Side-chain swaps in a nanobody directed at a Microgenomates peptidase domain

The starting design was a 117-residue nanobody modelled against a peptidase S24/S26A/S26B/S26C domain-containing protein from the Microgenomates group. All structures and binding outcomes here are computed predictions, not measurements. Residues are numbered sequentially along each chain, without an antibody numbering scheme.

Target sequence: MFLSLLKVKGHSMEPMMKNGSFFMASSIPFWFAEPKKGDVILFGAEGKNIVKKIVKIQNRKYFIEGENRLDSKRFAPIGKKDIAGKIIFKF

Starting nanobody: QVQLQESGGGLVQPGGSLRLSCAASGSTSSIVVMGWYRQAPGKQRELVAAIAVNGDTIYADSVKGRFTISRDNAKNTVYLQMNSLKPEDTAVYYCTALDLRRRKRYWGQGTQVTVSS

The predicted pose of the binder on its target:
């Protein structure tokens, strides 16, 4: 995705990203650099666009977690092709 | 390096309409979002609406269906059409622009909108 304005649904990224808030995501940063630990990214899973933080990279897999400890849904590590973009701005 | 000039604020009765304008000048080539925030006395500044360079728009829930953001590509100008105004829309409205390359956000000086009978 080149550039998108999106709305947060859910609480898994709180307090960093609150339910109902808006953000901008873009693939442009990844034209110039590989995703790295600490990046907040948008990826596709379960037919949804999902926002998580990269917490570890191992064997070309990206380990991802939410920011909200009370919302502990886990996802398996993802590949680079599953990453749609980086969160570049929060409204 | 980017200047934002707002206009169109004022006093209006409930149910009335206003149109805000914001013209961007200076080094505008990497501006990717323009939009409007508002701040009422004693409250935090909140997003009202934004429009991205690709035409994507977002609106706060409190203004959906009543406010419309648009842009004039040739003039680097964004507009906020505000219809069905309510007293709770009373605030200073600030134009904002996001420069992606410079990673900088610009603000206008604000324009007062007052909705009162």
């Amino acid at each position: 995705m080149f550039l998108s304005l999106l709305k947060v649904k859910g609480h898994s990224m709180e307090p960093m990203m609150k339910n109902g808030s808006f953000f901008m995501a873009s693939s442009i940063p990844f034209w110039f650099a590989e995703p790295k630990k600490g990046d907040v990214i948008l990826f596709g899973a379960e037919g949804k666009n999902i926002v998580k933080k990269i917490v570890k990279i191992q064997n070309r897999k990206y380990f991802i977690e939410g920011e909200n400890r009370l919302d502990s849904k886990r996802f398996a590590p993802i590949g680079k092709k599953d990453i749609a973009g980086k969160i570049i701005f929060k409204f | 390096q980017v200047q934002l000039q707002e206009s169109g604020g004022g006093l209006v009765q409930p149910g009335g309409s206003l149109r805000l304008s914001c013209a961007a000048s200076g080094s505008t080539s990497s501006i990717v979002v323009m939009g409007w925030y508002r701040q009422a006395p004693g409250k935090q500044r909140e997003l009202v609406a934004a429009i991205a360079v690709n035409g994507d728009t977002i609106y706060a829930d409190s203004v959906k269906g009543r406010f419309t953001i648009s842009r004039d590509n040739a003039k680097n100008t964004v507009y906020l059409q505000m219809n069905s105004l309510k007293p709770e829309d009373t605030a200073v409205y600030y134009c904002t622009a996001l420069d992606l390359r410079r990673r900088k956000r610009y603000w206008g000086q604000g324009t007062q909108v007052t909705v009162s009978s």

The nanobody lay across a largely hydrophobic surface formed mainly by the target's strands. In CDR1, Val32 rested on target Leu3 and Met24, and Val33 on Met24 and Phe91. In CDR2, Ala50 met target Phe91, Asn54 hydrogen-bonded to the Leu3 backbone, Ala52 and Asp56 lay against Leu5, and Ile58 spanned Leu5, Phe22 and Phe91. Framework Leu47 also touched those phenylalanines, while Asp61 formed a salt bridge with target Lys7. From CDR3, Leu98 reached target Met24 and Phe89, Leu100 reached Ile88, and Arg105 leaned on Phe89. Each trial altered the nanobody and was compared with the baseline, the best design up to that point.

Trial 1. The CDR2 swap A50Y was predicted to bind worse. Ala50 had set its methyl group against target Phe91, the last residue of the chain. With tyrosine, the complex could not be modelled reliably, possibly because the ring needed more room than the site offered.

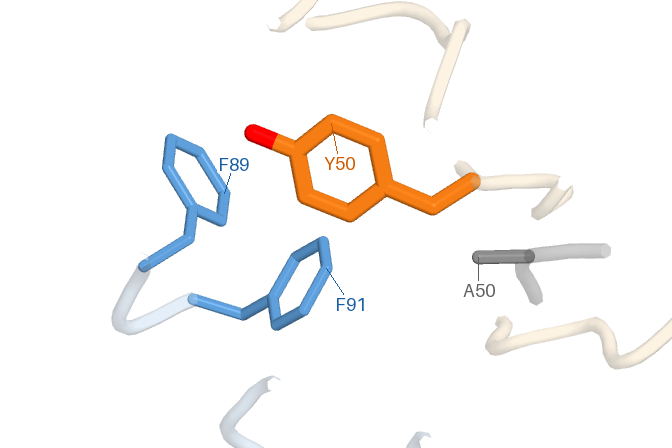
The A50Y swap beside target Phe89 and Phe91, with the old side chain in gray, the new one in orange and target residues in blue. These views use one predicted model apiece and draw its polar contacts as dashes; the text goes by what most predictions agree on, which may be fewer bonds.

Trial 2. A50S was predicted to be severely damaging, and it too left the binding arrangement uncertain. Serine is scarcely larger than alanine, so bulk alone could not explain both results. The face of target Phe91 probably suited a partner that was nonpolar as well as small.

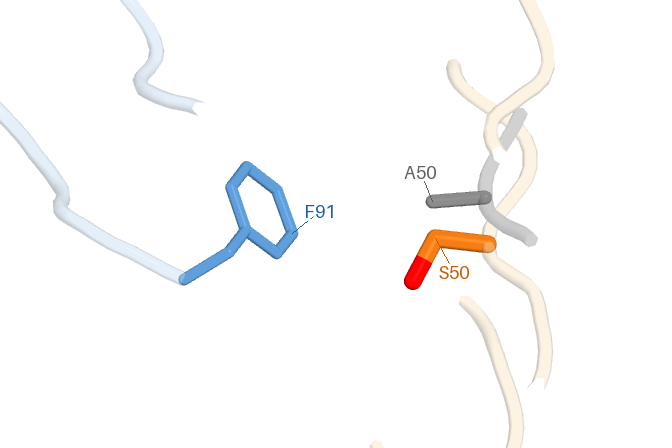
The A50S swap next to target Phe91.

Trial 3. With I58F, also in CDR2, the nanobody was predicted to bind more weakly. Ile58 had bridged target Leu5, Phe22 and Phe91, whereas the variant had no dependable placement. Phenylalanine remained hydrophobic, but its broad ring may have fitted poorly among these side chains.

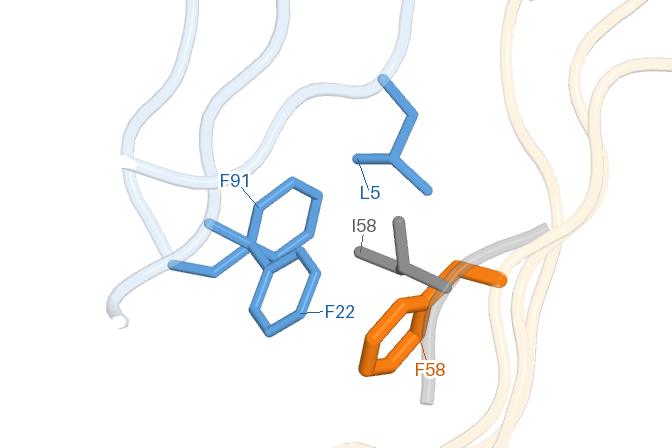
The I58F swap among target Leu5, Phe22 and Phe91.

Trial 4. I58Q was predicted to be damaging. No trustworthy complex emerged to show what became of the isoleucine's contacts. A polar amide would plausibly be a poor partner for the target's leucine and phenylalanines, whose side chains could not replace its hydrogen bonds to water.

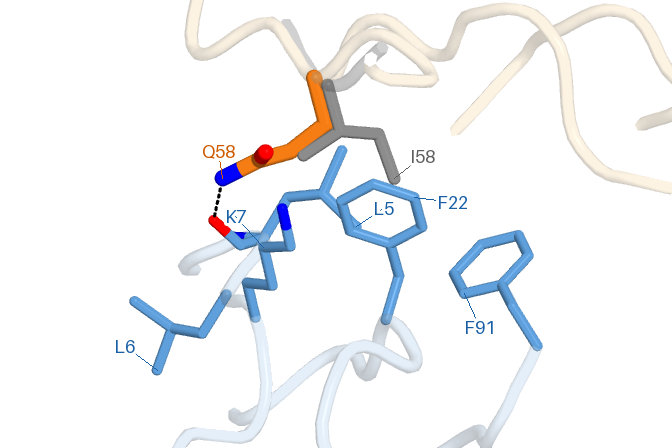
The I58Q swap with target Leu5, Lys7, Phe22 and Phe91.

Trial 5. The I58L variant was predicted to bind worse, and its position on the target was unresolved. Leucine matches isoleucine in size and hydrophobicity but branches farther from the backbone. This suggested that the space between target Leu5, Phe22 and Phe91 was selective for shape.

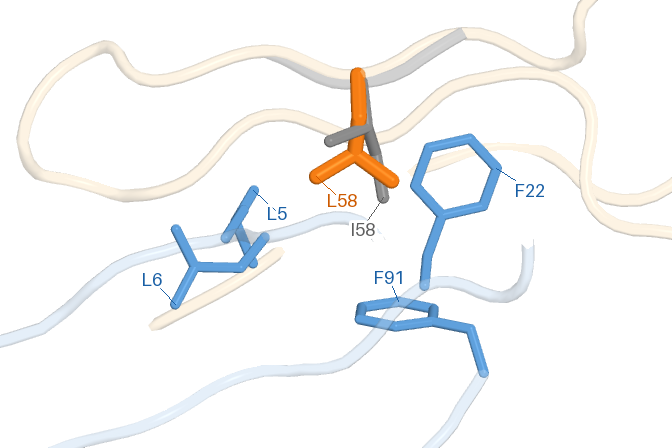
The I58L swap near target Leu5, Phe22 and Phe91.

Trial 6. N54T, in CDR2, was predicted to bind more tightly. The hydrogen bond from Asn54 to the backbone of target Leu3 disappeared, and threonine only grazed Phe2 and Leu3. Its methyl group may have suited these nonpolar neighbours, although such light contact did not fully explain the gain. Thr54 entered the baseline.

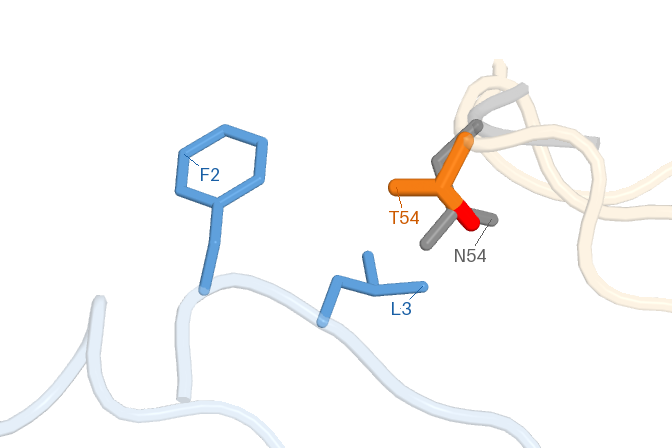
The N54T swap beside target Phe2 and Leu3.

Trial 7. In CDR3, L98G was predicted to be tolerated, with little change in binding. Leucine had rested on target Met24 and Phe89, while glycine merely brushed Phe89. The nanobody's Val32 and Val33 now reached Phe89, and Arg105 hydrogen-bonded to the target's Lys90 backbone. However, Asp56 lost its packing and backbone hydrogen bond with target Leu5, and the salt bridge from Asp61 to target Lys7 opened. Gains and losses apparently cancelled, and the baseline kept Leu98.

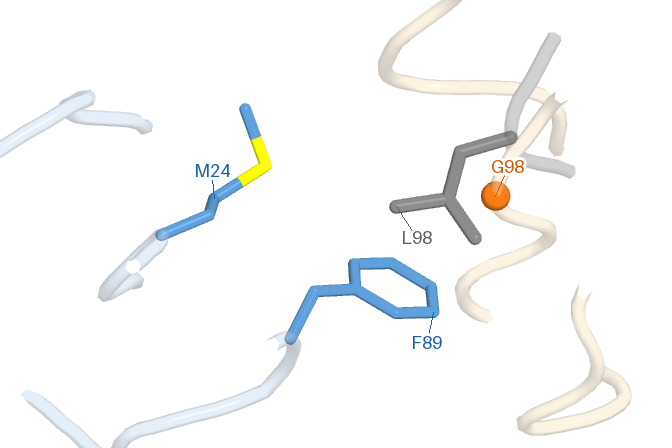
The L98G swap opposite target Met24 and Phe89.

Trial 8. R101L, also in CDR3, was predicted to be neutral. Neither arginine nor leucine held a lasting contact with the target, which probably explained why exchanging a charged side chain for a hydrophobic one mattered so little. The swap was not carried forward.

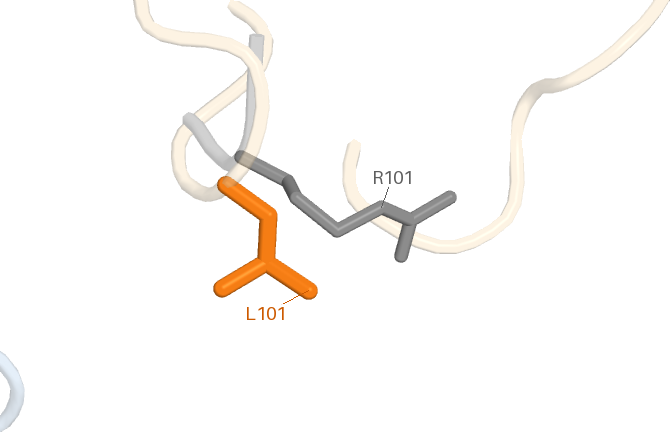
The R101L swap, with no target residue near enough to be drawn.

Trial 9. I58V was predicted to bind far worse, and the model yielded no convincing complex. Valine retains isoleucine's branching but is one carbon shorter, so it may have been unable to reach target Leu5, Phe22 and Phe91 together.

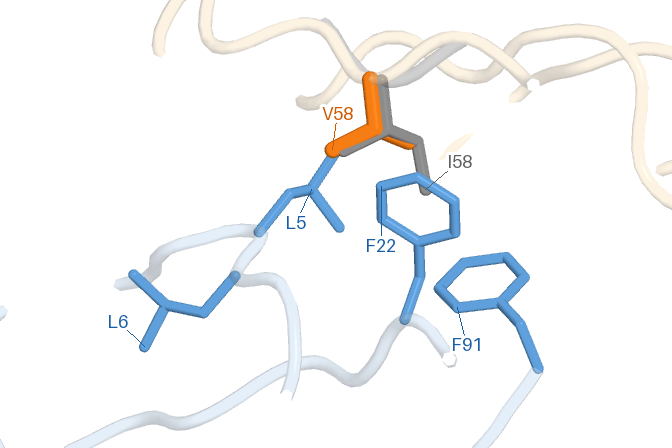
The I58V swap facing target Leu5, Phe22 and Phe91.

Trial 10. Y59H in CDR2 and L98W in CDR3 were together predicted to be advantageous. Histidine, like the tyrosine before it, only skimmed target Phe22, and tryptophan took over the leucine's contacts with Met24 and Phe89. Because the partners stayed the same and neither swap was tried alone, the gain could not be assigned to either. Both joined the baseline.

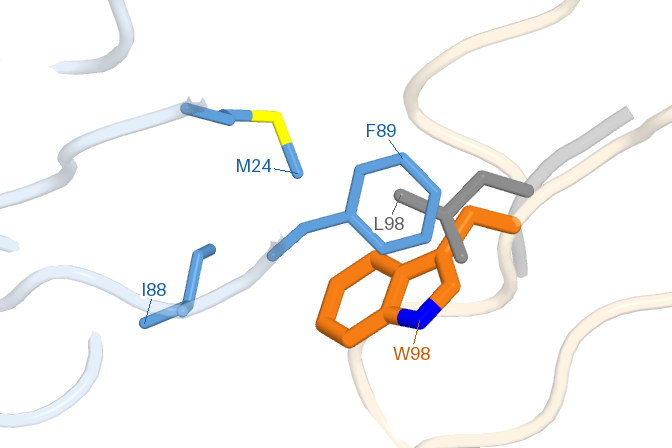
The L98W swap with target Met24, Ile88 and Phe89.

Trial 11. The CDR3 swap R105W was predicted to bind better. Arginine had lain against target Phe89, whereas tryptophan covered both Phe89 and Phe91, its broad indole plausibly suiting this aromatic patch. The nanobody's Val33 also gained contact with Phe89, although both Val33 and Trp98 drew away from target Met24. Trp105 was carried forward.

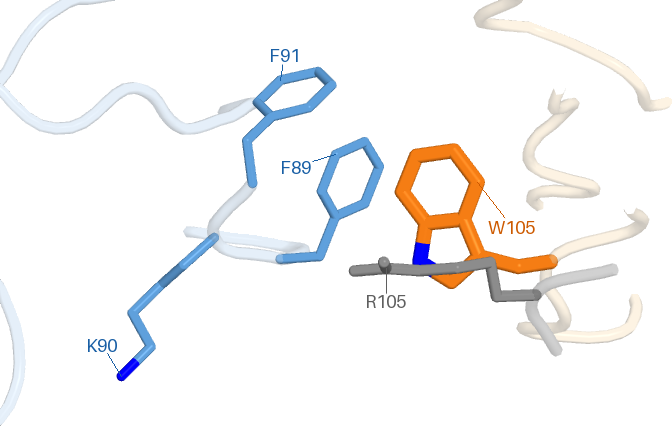
The R105W swap alongside target Phe89, Lys90 and Phe91.

Trial 12. Combining A50V and A52W in CDR2 was predicted to be strongly damaging. The alanines had sat against target Phe91 and Leu5, respectively, and the enlarged variant could not be placed with confidence. Crowding was a likely cause, but the swaps' separate effects remained unknown.

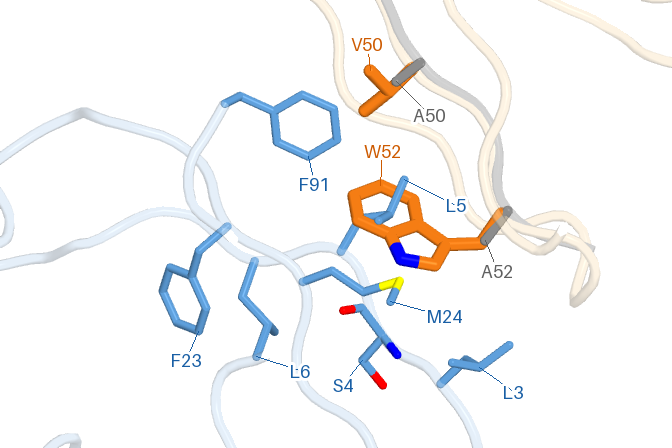
The A50V and A52W swaps, laid onto the earlier design's pose, near target Leu3, Leu5, Met24 and Phe91.

Trial 13. With V32N in CDR1, the nanobody was predicted to bind much more weakly. Valine had nestled against target Leu3 and Met24, and asparagine gave no reliable binding arrangement. Since the residues are similar in size, polarity on this oily surface was the likelier problem.

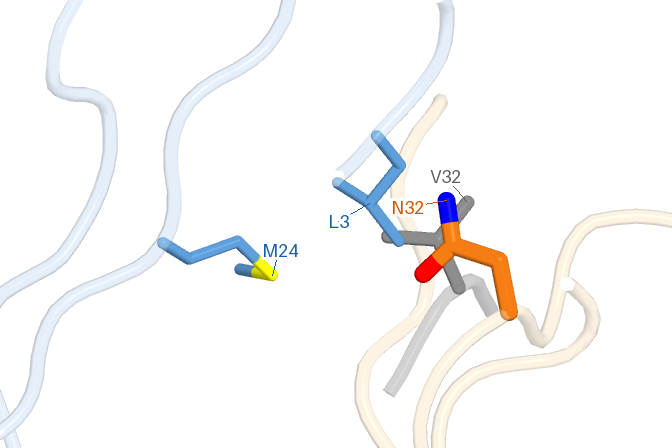
The V32N swap beside target Leu3 and Met24.

Trial 14. D56F, in CDR2, was predicted to bind worse. Aspartate had both touched target Leu5 and hydrogen-bonded to its backbone. Phenylalanine lay against Ser4 and Leu5, but its ring could not form that bond. The new packing, and a hydrogen bond gained between the nanobody's Thr54 and the target's Leu3 backbone, seemingly failed to compensate.

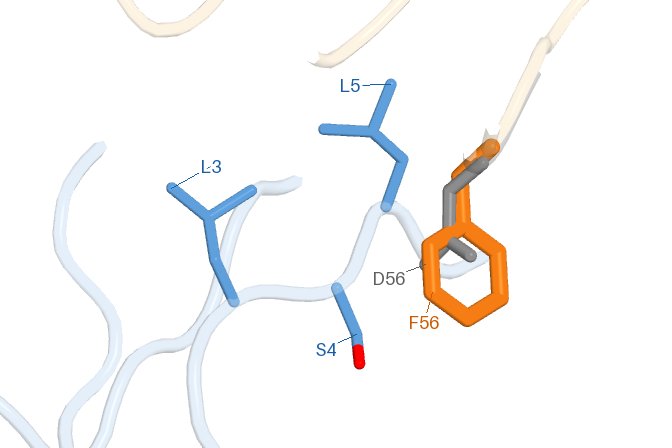
The D56F swap along target Leu3, Ser4 and Leu5.

Trial 15. I58V, repeated on the updated baseline, was predicted to bind more weakly. This time the contacts could be read: valine kept target Leu5 and Phe22 but lost Phe91, supporting the idea that it was too short. The nanobody's framework Tyr37 met Phe91, and Val33 replaced Val32 against target Met24, but the baseline retained Ile58.

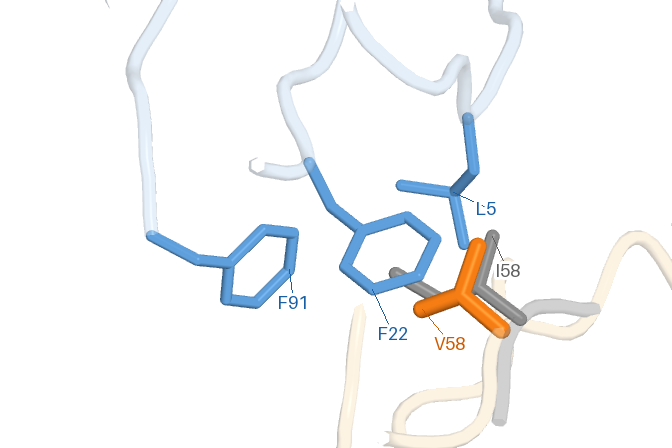
The I58V swap with target Leu5, Phe22 and Phe91.

Trial 16. V32D was predicted to be highly damaging. Aspartate lost the valine's contact with target Met24 and scarcely reached Leu3. The nanobody's Val33 and Trp98 gained Met24, but Val33 left target Phe89 and Phe91, and Trp98 left Ile88. As with asparagine, a polar group appeared ill suited here, and its effects spread to neighbouring contacts.

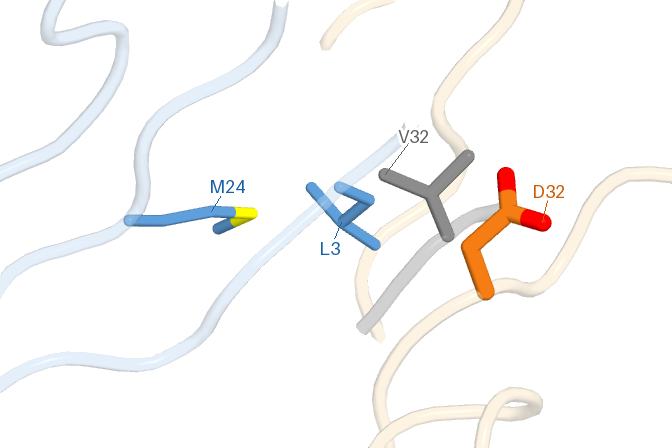
The V32D swap next to target Leu3 and Met24.

Trial 17. The I58G variant was predicted to bind far worse, with no credible placement on the target. Removing the side chain presumably left a gap between target Leu5, Phe22 and Phe91, consistent with this site needing isoleucine's particular length and shape.

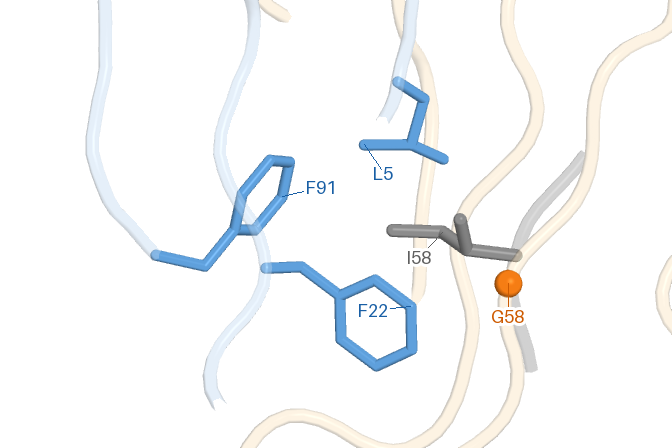
The I58G swap opposite target Leu5, Phe22 and Phe91.

Trial 18. W98G, in CDR3, was predicted to bind more tightly. Tryptophan had rested on target Ile88 and Phe89, while glycine made only glancing contact with Phe89. The nanobody's Val32 gained Phe89 and Val33 regained target Met24, suggesting that the vacated space let CDR1 settle closer. The gain came despite Asp56 losing its packing and hydrogen bond with target Leu5, and Arg103 approaching the like-charged target Lys86. Glycine had been neutral in trial 7, but here it replaced a larger residue, with His59 and Trp105 now present. Gly98 entered the baseline.

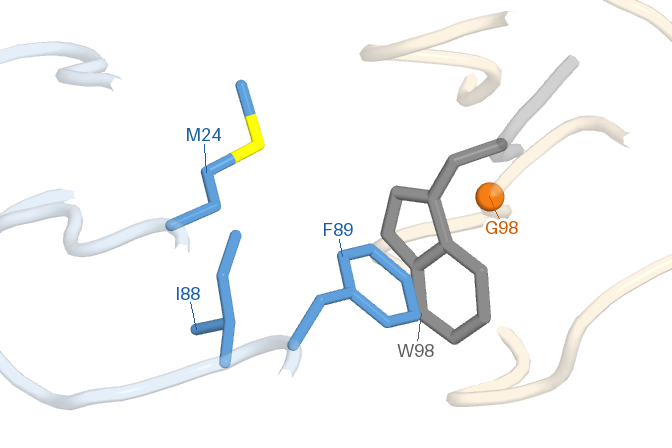
The W98G swap near target Met24, Ile88 and Phe89.

Trial 19. T54F in CDR2 with W105L in CDR3 was predicted to bind much worse. Phe54 extended the threonine's contact with target Leu3 to Phe2, while Leu105 kept Phe89 but lost Phe91. The nanobody's Ala50 and Ile58 also lost Phe91, and Val32 lost Phe89. Poorer coverage of these target rings was a plausible cause, although neither swap could be blamed alone. The baseline was unchanged.

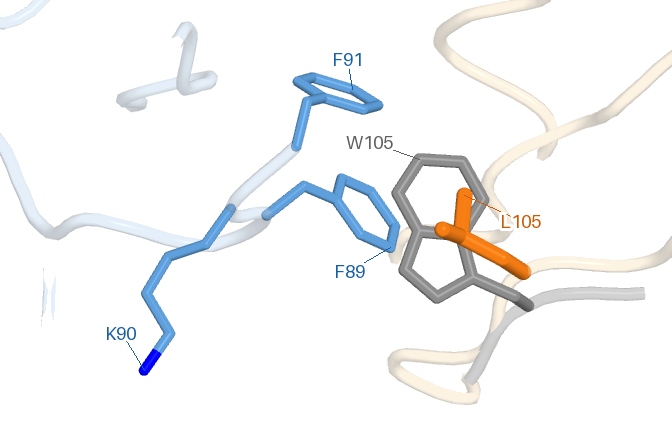
The W105L swap beside target Phe89, Lys90 and Phe91.

The best design overall came from trial 18 and differed from the start by N54T, Y59H, L98G and R105W. It was predicted to bind far better than the starting nanobody, and its interface was modelled with confidence.

Final nanobody: QVQLQESGGGLVQPGGSLRLSCAASGSTSSIVVMGWYRQAPGKQRELVAAIAVTGDTIHADSVKGRFTISRDNAKNTVYLQMNSLKPEDTAVYYCTAGDLRRRKWYWGQGTQVTVSS

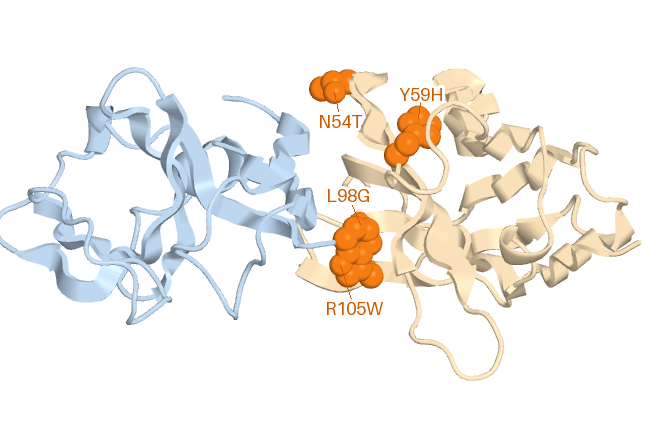
The whole final complex, with the target in pale blue, the nanobody in pale orange and side chains that differ from the start as orange spheres.

Taken together, the predictions favored closely fitted nonpolar coverage of target Leu3, Leu5, Phe22, Met24, Phe89 and especially Phe91. On the nanobody, they favored isoleucine at 58 over every alternative tried, a small nonpolar residue at 50, hydrophobic valine at 32 and a broad aromatic at 105. Threonine was preferred to asparagine at 54, and glycine to tryptophan at 98, where leaving room appeared useful in the later background. Val33, Leu47, Ala52 and Leu100 completed the hydrophobic surface, and Asp61 paired with target Lys7, though none was varied alone. The contribution of His59 remained unresolved, and the closeness of Arg103 to target Lys36 and Lys86 was an untested possible source of repulsion. The predictions argued against polar groups at 32, 50 and 58, added bulk around 50 and 52, phenylalanine at 56, and changes that loosened the nanobody's hold on target Phe91.